The target is a DUF1036 domain-containing protein from Niveibacterium.

Target sequence: MCTLLPVACSNGQPELAQAIEGCRRGVRFDAKQRSALDSTKAFVACVDSHAGKDGQRLFAEKRAIFDALPHHPCEYVGIWAATRSEQHYRMVLDEDGSFRGQAYSDTRQVTSGMTGSWGVAGQRIVWMYDTGLTWPPDINTIRPIGKNAFELDEVDGSTTRYDLLDRSPFERCAPPS

Starting minibinder sequence: MDDVTNIEIIDDEDDGLRYVKFTWRGQELKVPYDMIEFFAGPDPTIDEIESVIRKRYLHFFLN

Folding the sequences together gives this model.
């Protein structure tokens, strides 16, 4: 319907944008004691209840991508060295659905950092940056290489290679002794 | 994709965080500056900021 009558239809995007901004602020205010995954869950629930009918329809299409966020398969849990072009990262993907990324210079000094929530469904990984409160989510296709490596096809056409550094700190996902 | 215009780095007084504000398809939008810097590297130029926005984020603001 709306694709045939583009001038006459409300697409719900302004209502969605307002809900996203208000919910980000509200959840961040209350989120001091929450995990990033719990913050993401609260954010999604807030947006879903405040976006209005047309905004909810747009959000529901994008929210279905978040079905991955409760799933943290052990093959992706770990401390990883990640490389994309000339950029290098240390990525900790925790079994509780949080992640922490640190970017490094050639001299191995941390230059920037990011935290958030992550999850996997099928061959897709979903990221919610900014402590779990970013919109839009980042979604990459996973190309498995083996137990100790995988690659991500980034939305910008680049590829990020992940090489496992350590999984032993994680209670459920550590390899057996 | 439509043009990204009016790119501005802002500091939000309420949460103390920095954002990139911009206009796309008649809407004012913003993304966290730290997210842009994470992908573009430190101290990105306006052109580098625009490139990250166009290549990584716009496809999720609409269906």

All structures and binding effects described here are predicted by computation, and none has been measured.

Problem: How does the binder mutant Phe38→Gln/Tyr57→Ile compare with the starting design?

Solution: It ranks lower, with no reliable placement on the target. Phe38, in the binder's first helix, lay against the target's Tyr89, Gly101, Gly113 and Met114 and made a backbone hydrogen bond to Tyr89. Polar glutamine probably suits that patch poorly, though Tyr57, in the second helix, could contribute despite having had no lasting target contact.

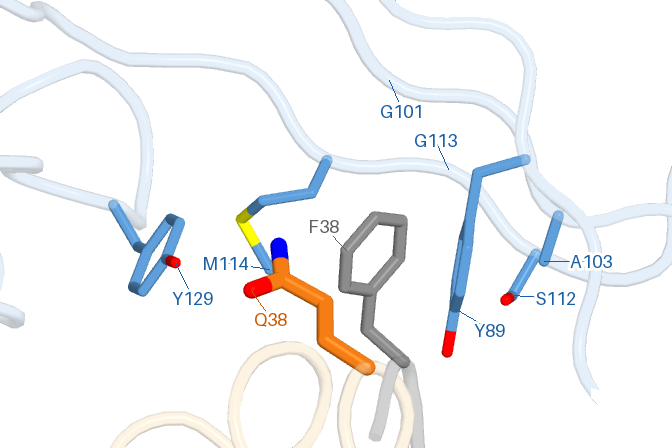
Phe38→Gln, overlaid on the earlier pose near target Tyr89 and Met114, with the old side chain gray, the new one orange and target residues blue. In every panel, a dashed line is a polar contact in that particular model; the text follows the consensus of the predictions, so the two can differ.

Problem: What does Asp12→Ser do in the binder's first strand?

Solution: The ranking hardly moves, and the mutation is not kept. Neither side chain holds a contact with the target, although binder Phe60 now reaches target Pro137.

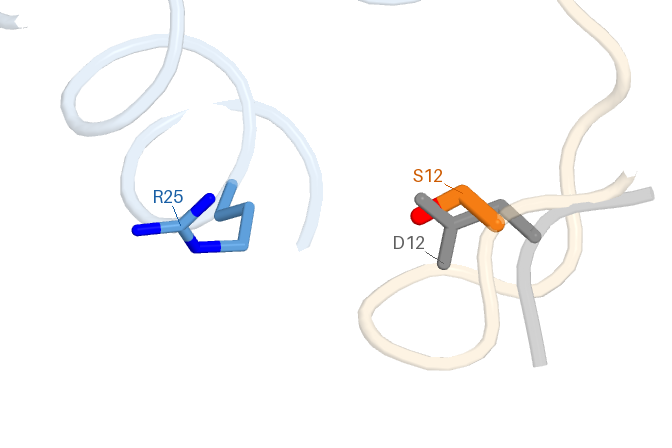
Asp12→Ser, with target Arg25.

Problem: How does Phe38→Leu/Leu62→Ile fare?

Solution: This mutant ranks lower than the start and cannot be placed with confidence. Leucine is hydrophobic, but may not cover the target's Tyr89 and Met114 patch as a flat ring does. Leu62, in the second helix, had no regular contact, but its share is not isolated.

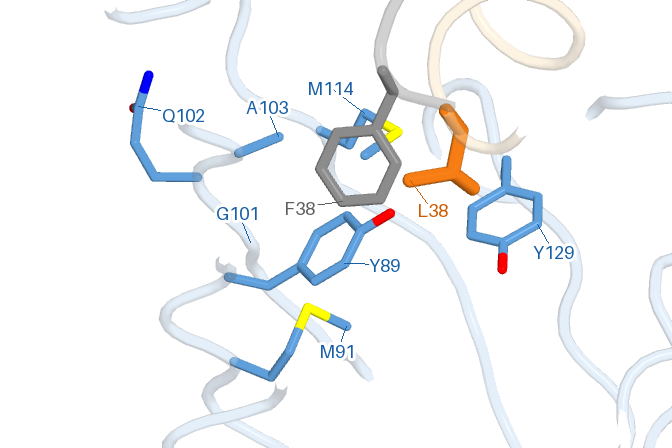
Phe38→Leu, with target Tyr89, Met91 and Met114.

Problem: What follows from Leu17→Ile/Asp34→Ser?

Solution: It ranks about level with the start, which stays in place. Neither original residue engaged the target consistently. Ile17, in the second strand, now meets target Arg28, Ser34 in the first helix grazes target Met114, and binder Phe60 reaches target Pro137. These additions seem too peripheral to matter.

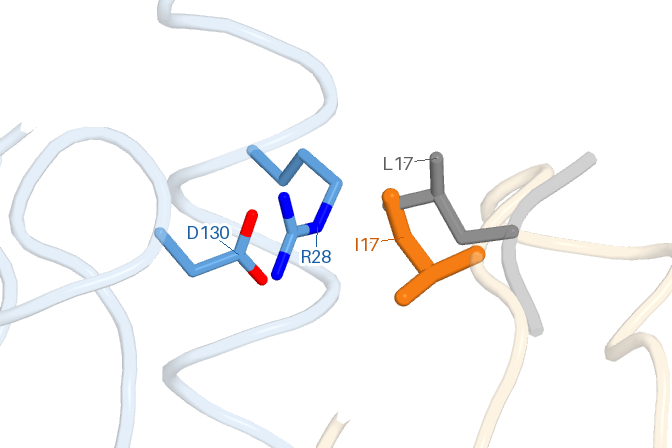
Leu17→Ile, with target Arg28 and Asp130.

Problem: What happens with Phe39→Trp in the first helix?

Solution: The mutant ranks lower, and no dependable pose emerges. Phe39 made a backbone hydrogen bond to target Arg84. Tryptophan has the same backbone, so its larger ring system may be hard to accommodate while keeping the helix seated.

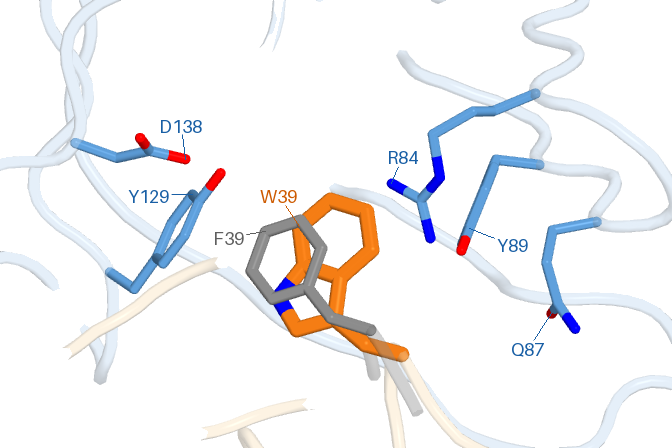
Phe39→Trp, with target Arg84, Tyr89 and Tyr129.

Problem: How does Arg56→Tyr in the second helix compare?

Solution: It ranks lower, leaving the binder's placement uncertain. Arg56 formed salt bridges with the target's Asp138, Glu154 and Asp156, while lying near the like-charged target Arg84. Tyrosine removes the charge and introduces a rigid ring, and this mutant alone cannot distinguish those effects.

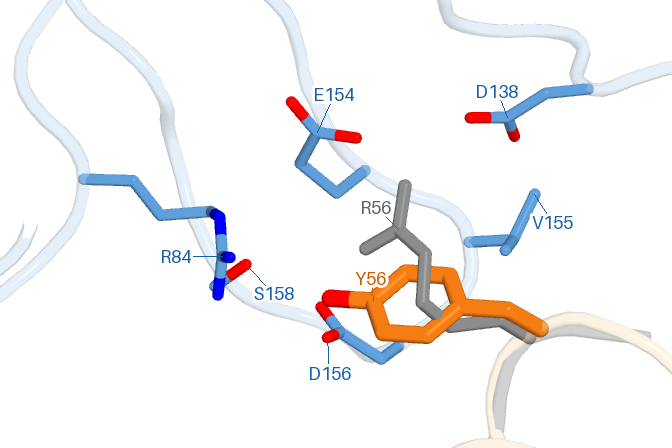
Arg56→Tyr, overlaid on the earlier pose, with target Arg84, Asp138, Glu154 and Asp156.

Problem: What is the effect of Gln27→Val/Phe61→Tyr?

Solution: The mutant ranks far higher and becomes the best design so far. Neither position had a persistent contact before. In a shifted pose, Val27 in the third strand rests on target Pro14, and Tyr61 in the second helix lies against the target's Gln13, Leu16, Ala17 and Pro136. Binder Trp24 and Val31 also reach target Gln13 and Trp135, respectively, and binder Lys30 gains a backbone hydrogen bond to target Thr134. The broader, largely nonpolar interface plausibly explains the gain, but neither mutation can be credited alone.

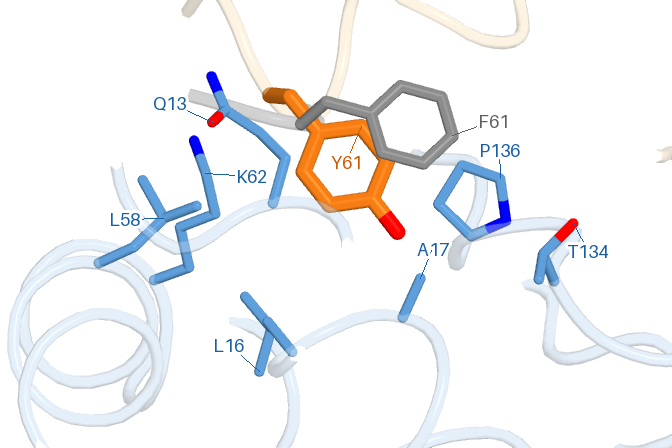
Phe61→Tyr, with target Gln13, Leu16, Ala17 and Pro136.

Problem: Starting from that design, how does Arg56→Tyr/Tyr61→Phe do?

Solution: It ranks far lower, with no trustworthy pose. Arg56 had its salt bridges to the target's acidic cluster, and Tyr61 sat against target Leu16, Ala17 and Pro136. Since tyrosine at 56 was already unfavorable alone, the drop does not establish that the hydroxyl of Tyr61 is needed.

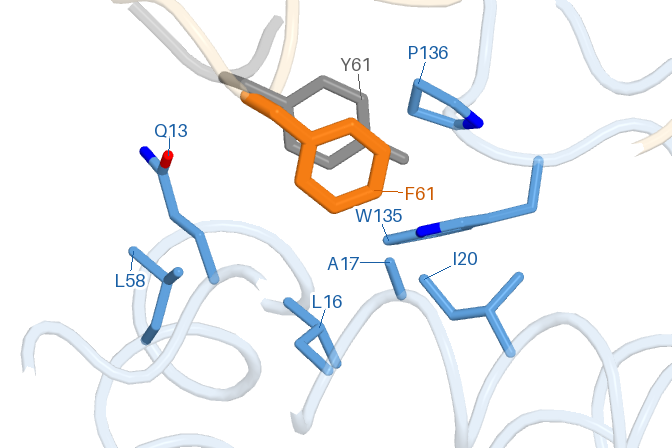
Tyr61→Phe, with target Gln13, Leu16, Ala17 and Pro136.

Problem: Where does Pro42→Lys/Arg56→Gln land?

Solution: It ranks about the same as the best design so far and is set aside. Loop residue 42 touches target Thr111 either way. Gln56 trades the salt bridges for a hydrogen bond to target Arg84, which loses its bond to binder Phe39. Binder Leu29 gains contact with target Ala17 and Gln18, and binder Lys30 a backbone hydrogen bond to target Glu21. The salt bridges appear dispensable, unless other changes are compensating.

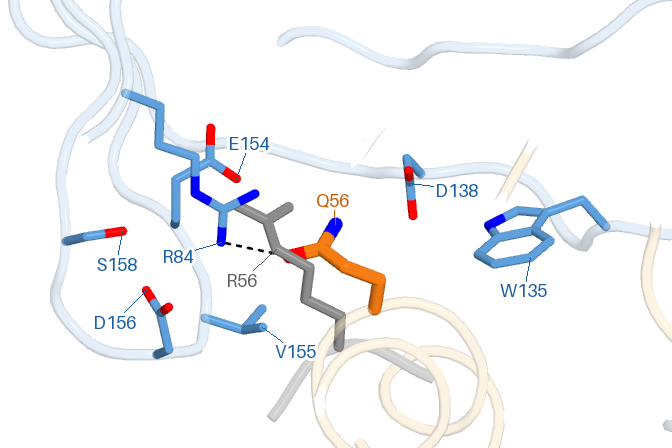
Arg56→Gln, with target Arg84, Asp138, Glu154 and Asp156.

Problem: What comes of Phe39→Val/Tyr57→Gln?

Solution: The mutant ranks much lower and has no convincing placement. Besides its backbone bond to target Arg84, Phe39 lay against target Tyr129 and Trp135, while Tyr57 covered target Trp135 and Pro136. Small valine and polar glutamine probably leave this aromatic surface poorly covered, though their effects cannot be separated.

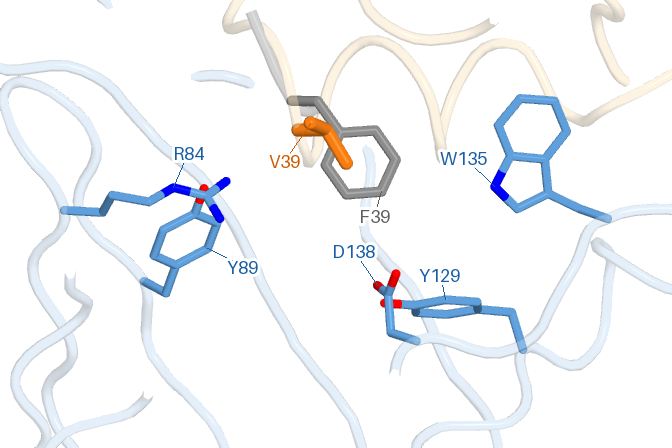
Phe39→Val, with target Arg84, Tyr129 and Trp135.

Problem: How does Ala40→Pro in the first helix affect the design?

Solution: It ranks far lower. Ala40 only brushed target Gln87, and proline makes no lasting contact. The pose shifts, however, and binder Met35 leaves the target's Met114, Tyr129 and Trp135. Proline lacks the backbone hydrogen that helices use for hydrogen bonding, so it may distort this one.

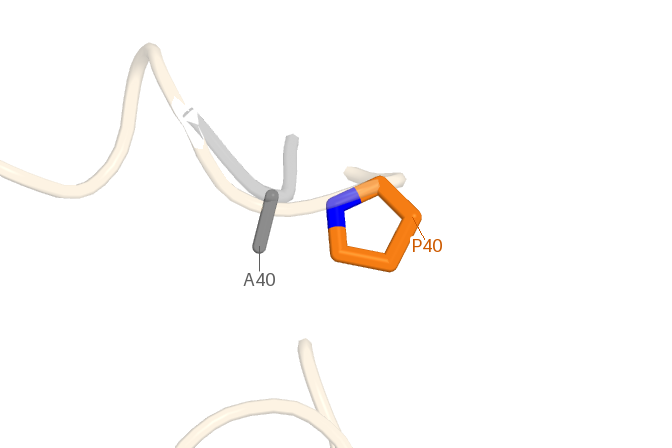
Ala40→Pro, with the old binder overlaid on the new pose and no target residue near enough to draw.

Problem: What does Phe38→Asn/Phe60→Glu do?

Solution: This pair ranks far lower, without a reliable pose. Phe38 covered the target's Tyr89, Gly101, Ala103 and Met114. Phe60, in the second helix, nestled among the target's Ile20, Lys62, Ile65, Pro136 and Pro137, with a backbone hydrogen bond to Lys62. Both mutations put polar groups on mostly nonpolar surfaces, and either could be responsible.

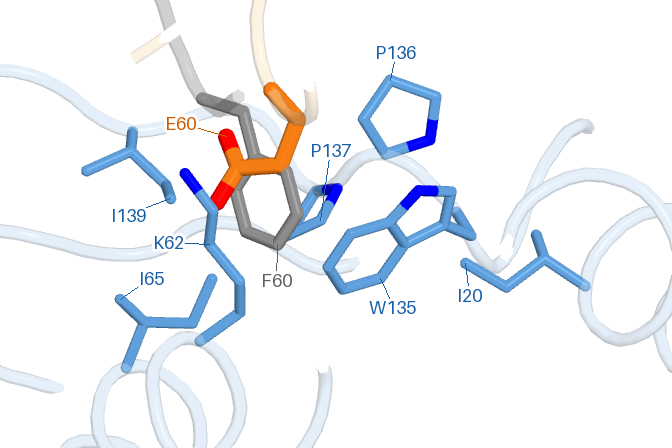
Phe60→Glu, with target Ile20, Lys62, Ile65, Pro136 and Pro137.

Problem: How does Asp3→Glu/Asp12→Ser compare with the best design so far?

Solution: It ranks higher, and both mutations are carried forward. Neither loop position 3 nor strand position 12 keeps a target contact before or after, so the contacts do not explain the gain. Asp12→Ser alone was neutral, but in an earlier design.

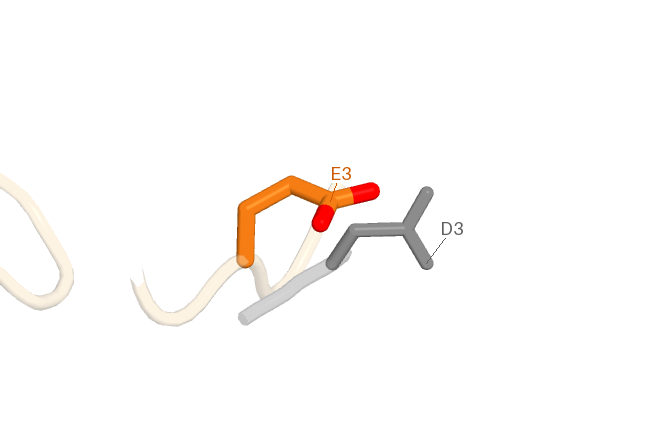
Asp3→Glu, with no target residue near enough to draw.

Problem: What is the result of Ile36→Pro in the first helix?

Solution: A much lower rank results. Ile36 rested on target Trp135, whereas proline meets target Tyr129 in a shifted pose. Binder Pro32, Ile53 and Arg56 gain contacts with Trp135, but binder Met35 loses target Met114 and Tyr129, and binder Phe38 loses its backbone bond to target Tyr89. Proline again seems to unseat the helix.

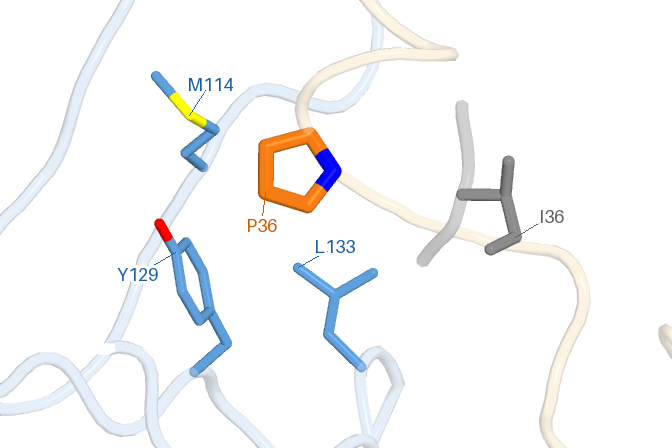
Ile36→Pro, with the old binder overlaid on the new pose, near target Met114, Tyr129 and Leu133.

Problem: How does Phe38→Leu/Asn63→Leu perform?

Solution: It ranks far lower, and its placement is unresolved. Phe38 lay on the target's Tyr89, Ala103, Gly113 and Met114, while Asn63, at the binder's end, only skimmed target Lys62. Every mutant replacing Phe38 has ranked lower, which points to the ring, although each carried a second mutation.

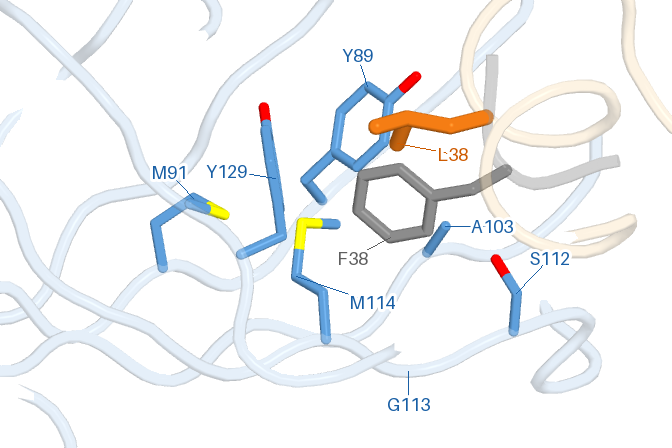
Phe38→Leu, with target Tyr89, Ala103, Gly113 and Met114.

Problem: What happens with Arg56→Leu?

Solution: The mutant ranks higher and takes over as the best design so far. Leucine gives up the salt bridges and rests against target Asp156, with no charge to repel target Arg84. Binder Phe60 gains target Val44 and Phe66, and binder Asn63 makes a backbone hydrogen bond to target Lys62, while binder Phe38 loses target Gly113. Leucine may let the second helix settle more closely. Since glutamine was tolerated and tyrosine was not, shape seems to matter more here than positive charge.

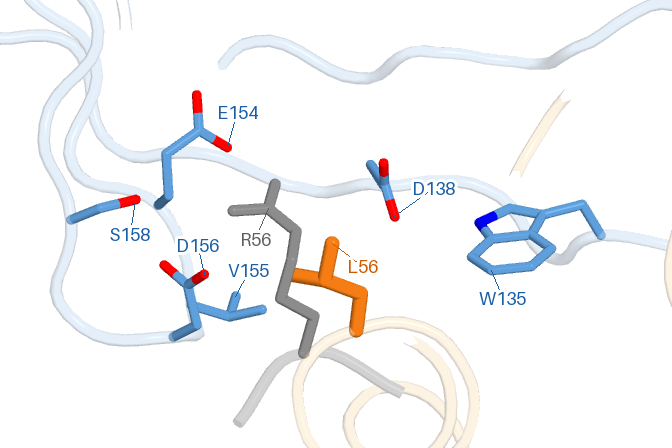
Arg56→Leu, with target Asp138, Glu154, Val155 and Asp156.

Problem: What does Asp34→Val do in the first helix?

Solution: The ranking is essentially unchanged, so the mutation is not adopted. Asp34 grazed target Ser112 and Met114, and valine sits more fully against Met114. As with serine earlier, a contact at this apparent edge of the interface brings no clear predicted benefit.

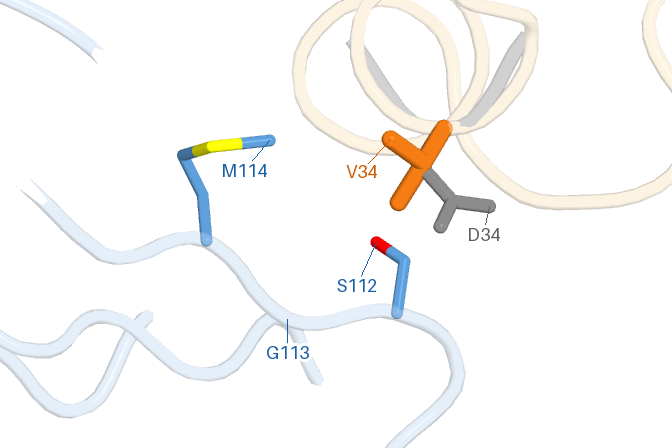
Asp34→Val, with target Ser112, Gly113 and Met114.

The best design overall carries Asp3→Glu/Asp12→Ser/Gln27→Val/Arg56→Leu/Phe61→Tyr. It ranks far higher than the start, and its interface is predicted with confidence.

Final sequence: MDEVTNIEIIDSEDDGLRYVKFTWRGVELKVPYDMIEFFAGPDPTIDEIESVIRKLYLHFYLN

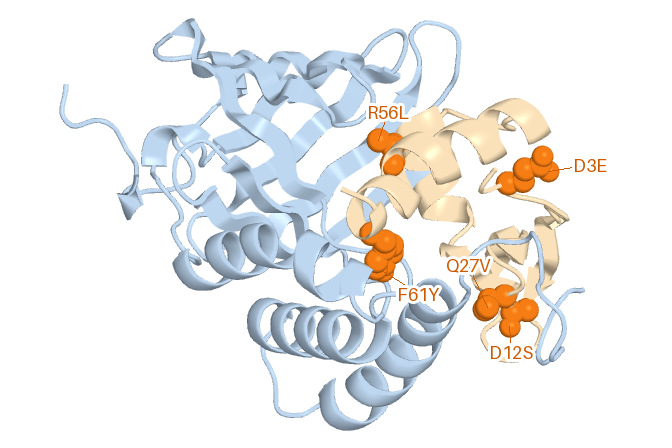
The whole final complex, with the target pale blue, the binder pale orange and side chains that differ from the start as orange spheres.

For this target, the predictions favor broad hydrophobic and aromatic coverage. In the binder's first helix, they favor Phe38 on the target's Tyr89, Gly101, Ala103 and Met114, with Phe39 beside target Trp135 and bonded through its backbone to target Arg84. Binder Val31, Met35, Ile36, Val52 and Tyr57 also surround Trp135. In the second helix, they favor Phe60 against the target's Val44, Lys62, Phe66, Pro136 and Pro137, and leucine at 56 beside target Asp156, despite the acidic surroundings. Binder Val27 and Tyr61, favored as a pair, extend the interface to the target helix bearing Leu16, Ala17, Gln18 and Ile20.

The predictions disfavor proline at binder positions 36 and 40, tryptophan at 39 and tyrosine at 56. On the evidence of paired mutations only, they also disfavor exchanging the rings at 38, 39, 57 and 60 for aliphatic or polar side chains.